The target is a bacterial class II aldolase/adducin N-terminal domain-containing protein: MAGTQKVGELRKKVALSCRMIGKLGVTRGAFGHVSARIPGTERILIKSKGPNEAALEFTREKDIITIDLTAKVLEAAKGLEAPQETAMHLAVYKARPEVMSVIHTHPDWVVVLTACEKPLLPIYAAYNPPSMRLLLEGIPLYPRSVTIINEELGEDFMRVMGRKKACLLRGHGMTTAGESVEDCTLISMNVFELARMNYLAYCVGDPRPVPAEDIEEYRRRWERRIRREGRGPGPAAEPADWRHYKKMLER

The starting design is a minibinder of 68 residues: SEEEEEAYEVLALYVEYADALGREALIRWQFVDVANYLWGLSGDPEEAERRAEELLERAERDHRRRKS

A model of the two together, with the target as the first chain:
Amino acid sequence: MAGTQKVGELRKKVALSCRMIGKLGVTRGAFGHVSARIPGTERILIKSKGPNEAALEFTREKDIITIDLTAKVLEAAKGLEAPQETAMHLAVYKARPEVMSVIHTHPDWVVVLTACEKPLLPIYAAYNPPSMRLLLEGIPLYPRSVTIINEELGEDFMRVMGRKKACLLRGHGMTTAGESVEDCTLISMNVFELARMNYLAYCVGDPRPVPAEDIEEYRRRWERRIRREGRGPGPAAEPADWRHYKKMLER
Amino acid sequence: SEEEEEAYEVLALYVEYADALGREALIRWQFVDVANYLWGLSGDPEEAERRAEELLERAERDHRRRKS
């Protein structure tokens, strides 16, 4: 059973993630939701919807509700409900016990690229290596532009997303899965940046992959680091980029 | 491998979608993604593309057999 103080900290992180995503324009207005698994339980924290729902960048801790894996609301401030696409978050959590956070957003760049059927290409390496690592880990596309409102659609979505950290949805948005709220937030930001850069490249002309050796140099460095340090852990300390985004919100 | 069979299953699903919807461009999207994924596993982009082509050919062949 998770302690009340630890759940309170997780609720704060979920709200912060919502605000970062909204502030950076990864999603528009109130469209999108961040969720987190409460460790050691079958309970999920998720950004709610309600009659006075504000843009995601204004999310407060009290806007985060607790649900179970059947989408039953366990704890919520008056008038707050689970979002329509709760089923998509739950499909990920049910299929992948290791996932601790799920984020779904409607980034304009993703919507346009998928609507135009323009795939993400490895058009840079040194510009942003984390987004290239994600691309080479796979970012599949769910081909339907539907709201994932039930278990059947969630299972259909998961046949495409599988074990990947990110999946795009045609004409809809993207869904990311991470081992923590911080990790999942950073995955979302890096996929957003990857989509933005691909969009701009397609606007300028016909984007071309960079030489494979340039990407392989970064991949070889990454693999050497893993062998020395183990796959792991980054644990207790906050990622530098997460600290940066927190500071951004203070301005 | 388990990873290649995962990739095959997604390509097979996309061959079905493309045929049902008349949208062959959907196959290209997923082929590119599978090629990137296999590159990430092997470190060899030419082998990854060749393997992705083999998986797509298998998916297309299996789909034709189900239709006939």

The site consists of target loops around E117–P122 and G138–R144, flanked by helices. The binder's second helix supplies most of the contacts, with W29 against a patch that includes target P119, L141 and L168, and W39 against target P122, L136, A212 and I215. The first helix reaches target L141, P143 and R163.

All structures and binding effects described here are computed, not measured. Each step mutates the parent sequence, meaning the best design so far.

The first step is D33Y, in the second helix, and the mutant looks like a setback for predicted binding. The aspartate hydrogen-bonds to the backbone of target I139. Tyrosine gives up that bond while spreading onto target P140 and K164, and binder W29 loses touch with target L113. The wider contact apparently cannot replace what the small, charged side chain provides, so D33 stays.

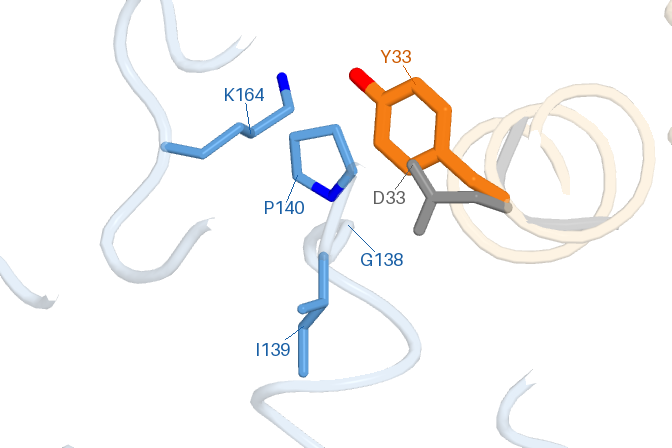
D33Y beside target G138, I139, P140 and K164, with the old side chain gray, the new one orange and target residues blue. In every panel, a dashed line is a polar contact in that particular model; some don't hold up in repeat predictions, and the text doesn't count them.

Following G40Y, also in the second helix, the binder is predicted to bind far more weakly. The glycine backbone hydrogen-bonds to target R219, whereas the tyrosine cannot be placed reliably. There may be no room for a ring here, although an uncertain structure cannot establish that. Glycine is kept.

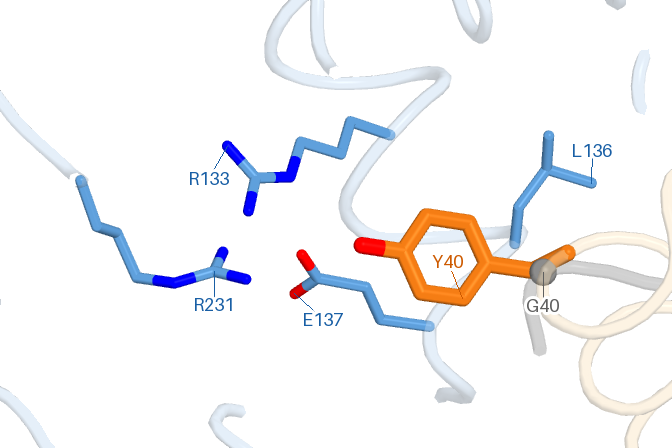
G40Y with target R133, L136, E137 and R231.

For E6M, in the first helix, the computed result is weaker binding. Methionine still lies against target R163 but cannot form the glutamate's salt bridge to it. A new contact between binder L13 and target V160 seems too little to repay the lost charge pair, and E6 remains.

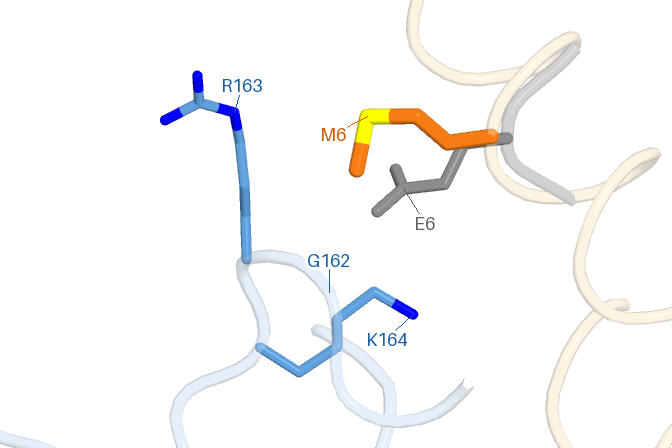
E6M near target G162, R163 and K164.

Against the parent sequence, the A25S variant wins on predicted affinity. Alanine, early in the second helix, merely rests against target E117, while serine adds a hydroxyl that hydrogen-bonds to it. Giving the glutamate a polar partner with little extra bulk probably explains the gain, which comes even though the bond from binder G40 to target R219 disappears. S25 joins the parent sequence.

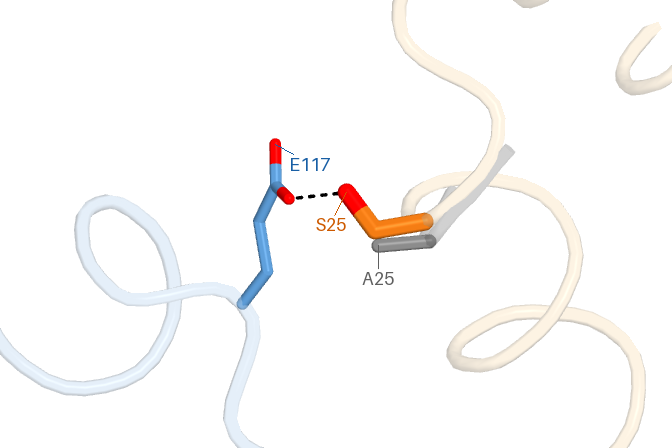
A25S beside target E117.

Next, Y37K is compared with the new parent sequence, and its modelled binding is much worse. This second-helix tyrosine lies against target E137 and K164. Lysine keeps the E137 contact but brings its positive charge close to that of K164, so repulsion is a likely cause. Binder W39 also loses its hydrogen bond to target E216. The mutation is discarded.

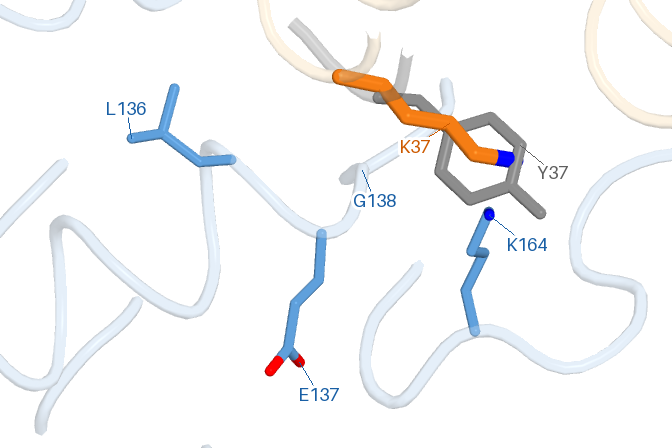
Y37K among target L136, E137, G138 and K164.

The D33T mutant looks like a large step backward in the prediction. Yet threonine preserves the hydrogen bond to the backbone of target I139 and adds contact with target P140. Elsewhere, several interactions appear, while binder Y37 parts from target K164. These contacts do not readily explain so large a loss. Both replacements at position 33 remove a negative charge, which may matter, and the aspartate is retained.

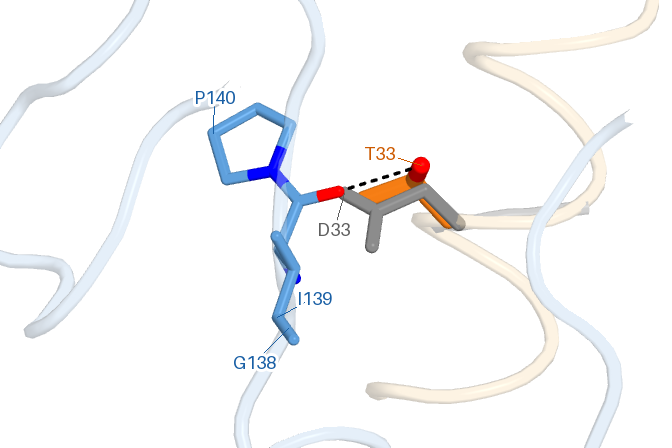
D33T beside target G138, I139 and P140.

With N36S, the binder is expected to hold the target far more weakly. Asparagine reaches from the second helix to target L135, but the shorter serine only grazes L135 and L136. The hydrogen bond from binder W39 to target E216 is again lost. Side-chain reach appears important here, so N36 stays.

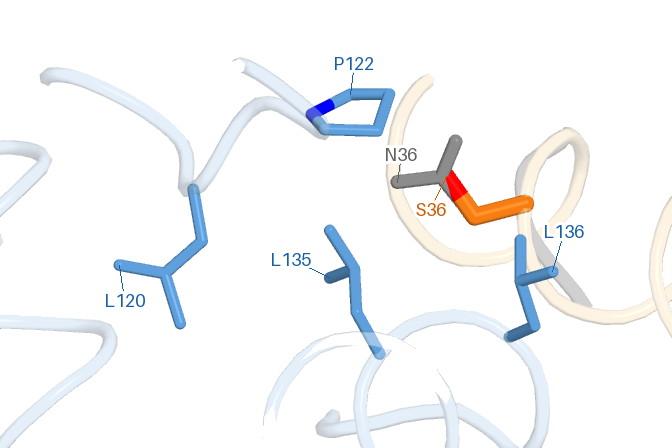
N36S with target L120, P122, L135 and L136.

The calculation for Q30L gives much weaker binding. In the parent sequence, this second-helix glutamine sits against target P140 and hydrogen-bonds to the backbone of target L141. Leucine has no polar side-chain group and makes no lasting contact, which probably deprives that backbone of a useful partner. Glutamine is kept.

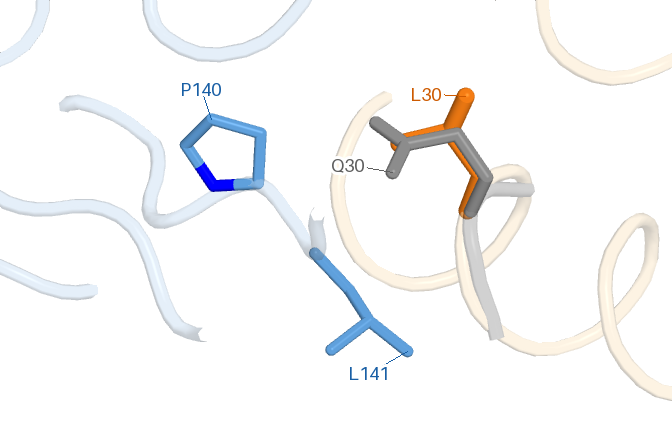
Q30L beside target P140 and L141.

Set against the parent sequence, L13M loses on predicted affinity. The first-helix leucine touches target R159, and methionine reaches both R159 and V160. The extra contact does not explain a loss, though holding a more flexible side chain in place may carry a cost. The parent sequence is unchanged.

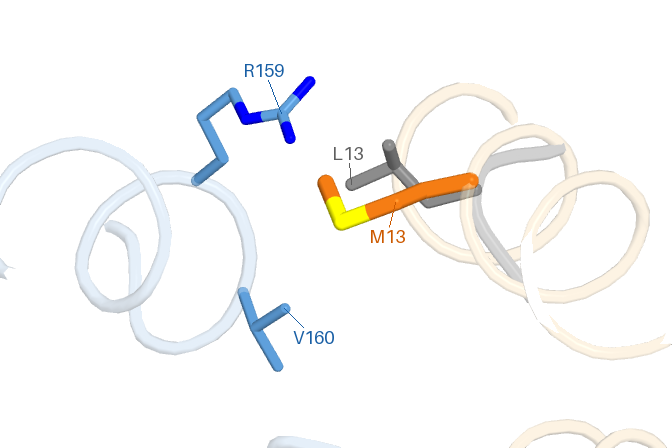
L13M near target R159 and V160.

When L13Q is assessed at the same position, its predicted binding is also worse. Glutamine only brushes target R159 and V160, and the return of the bond between binder G40 and target R219 does not rescue it. A polar amide may be less suited than leucine to lying along the arginine's hydrocarbon stem. L13 remains.

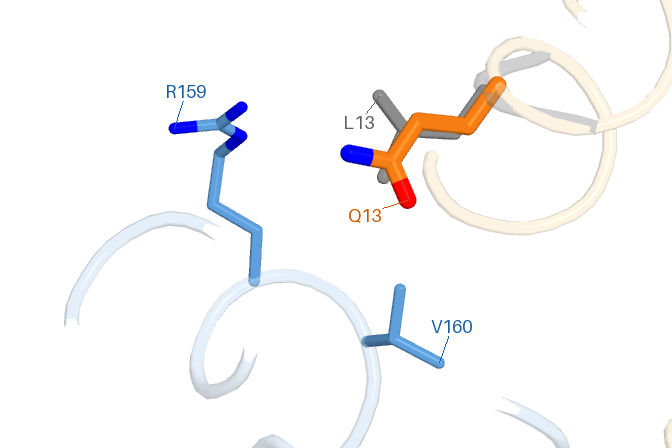
L13Q near target R159 and V160.

The Y14H mutant, in the first helix, looks like an improvement in modelled binding. Histidine keeps the tyrosine's hydrogen bond to the backbone of target L141 and its contact with target P143, but now leans on V160 instead of L141. Binder Y17 also gains target R144, while binder D33 loses target G138. The smaller ring may let the helix settle more favorably without sacrificing the bond. H14 is carried forward alongside S25.

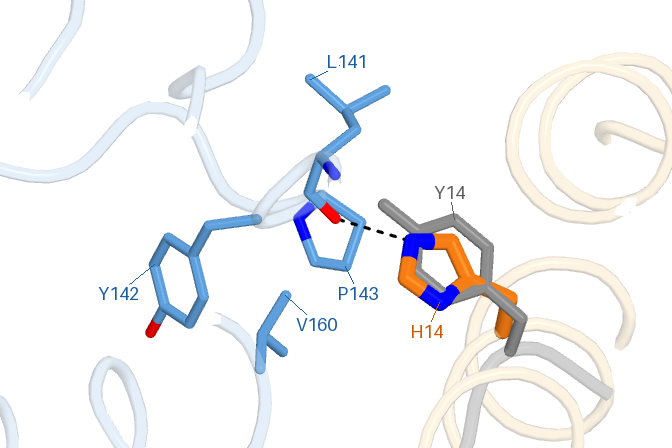
Y14H among target L141, Y142, P143 and V160.

Following L26F, the binder is predicted to bind more weakly than the updated parent sequence. Both side chains extend from the second helix to target E117, P143 and R170, and the mutant even gains hydrogen bonds elsewhere. The contacts leave the loss unexplained, and leucine is retained.

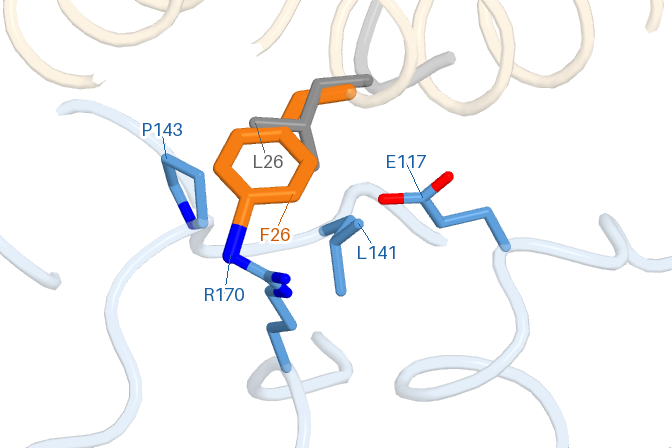
L26F among target E117, L141, P143 and R170.

Computed binding for H14N is weaker. Asparagine makes no persistent contact, giving up the histidine's bond to the backbone of target L141 and its packing against P143 and V160. Since tyrosine and histidine both make that bond, the position seems to need the reach and surface of a ring as well as polarity. H14 stays.

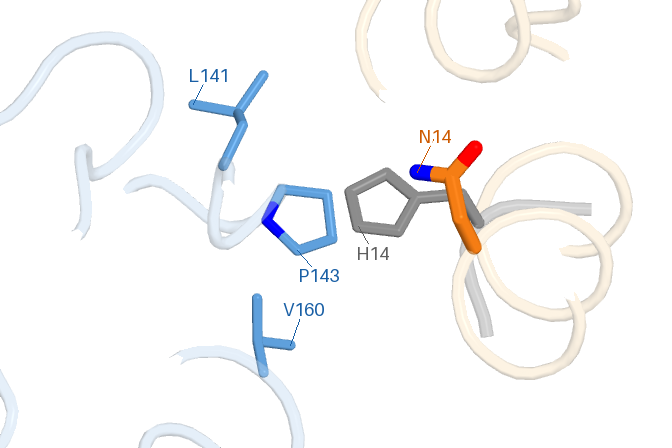
H14N with target L141, P143 and V160.

Against the parent sequence, L13F roughly ties on predicted affinity. Leucine touches only target R159, whereas phenylalanine also meets target Y142, P143, D156 and V160. Binder L26, however, loses its contact with P143, which may offset some of the benefit. With no clear gain, the mutation is not adopted.

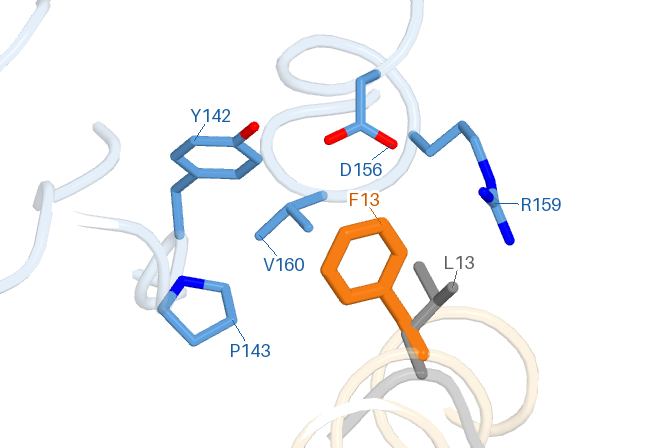
L13F among target Y142, P143, D156, R159 and V160.

The R28P variant is weighed against the parent sequence, and its expected binding is far worse. Arginine rests against target P119, while proline makes no stable contact, and binder L26 separates from target E117. Proline lacks the backbone NH needed for helical hydrogen bonding, so it may also distort the second helix just before W29. R28 is kept.

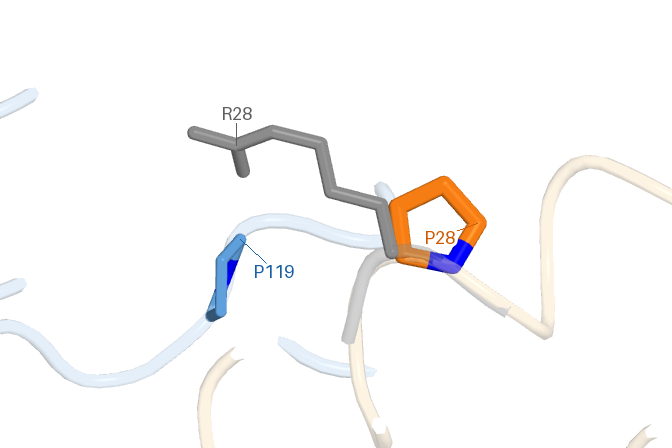
R28P beside target P119.

The L13S mutant looks like a step backward for predicted binding. Serine gives up the contact with target R159 and scarcely reaches V160, and binder L26 loses target E117. Taken together, the variants at position 13 suggest a preference for a bulky hydrophobic side chain less flexible than methionine. Leucine stays.

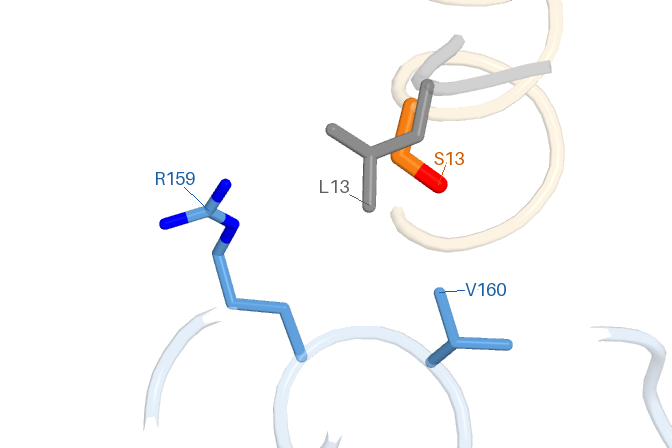
L13S near target R159 and V160.

The best design carries A25S and Y14H and is predicted to bind far better than the starting design, with a confidently modelled interface: SEEEEEAYEVLALHVEYADALGRESLIRWQFVDVANYLWGLSGDPEEAERRAEELLERAERDHRRRKS

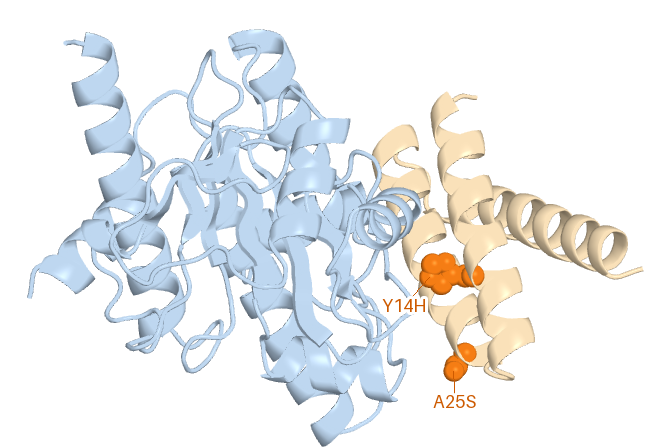
The final complex, with the target pale blue, the binder pale orange and the side chains changed by Y14H and A25S as orange spheres.

For this target, the predictions favor a helix that combines broad nonpolar contact with well-placed polar groups. Binder W29 and W39 cover the two largely hydrophobic patches, although neither is tested by mutation. The target backbone at I139 and L141 is best served by aspartate at binder position 33, glutamine at 30 and a hydrogen-bonding ring at 14, with histidine preferred to tyrosine. Target E117 favors a small hydroxyl-bearing side chain at position 25, and target R163 an acidic partner at position 6.

Around these, the predictions favor leucine or phenylalanine at 13, leucine at 26, arginine at 28, asparagine at 36, tyrosine at 37 and glycine at 40. They argue against a positive charge beside target K164, proline within the second helix, aromatic rings at 26, 33 or 40, and side chains too short to reach the target from 13, 14 or 36. Touching more target residues does not by itself improve predicted binding, and both gains here come from modest changes that add or preserve a hydrogen bond.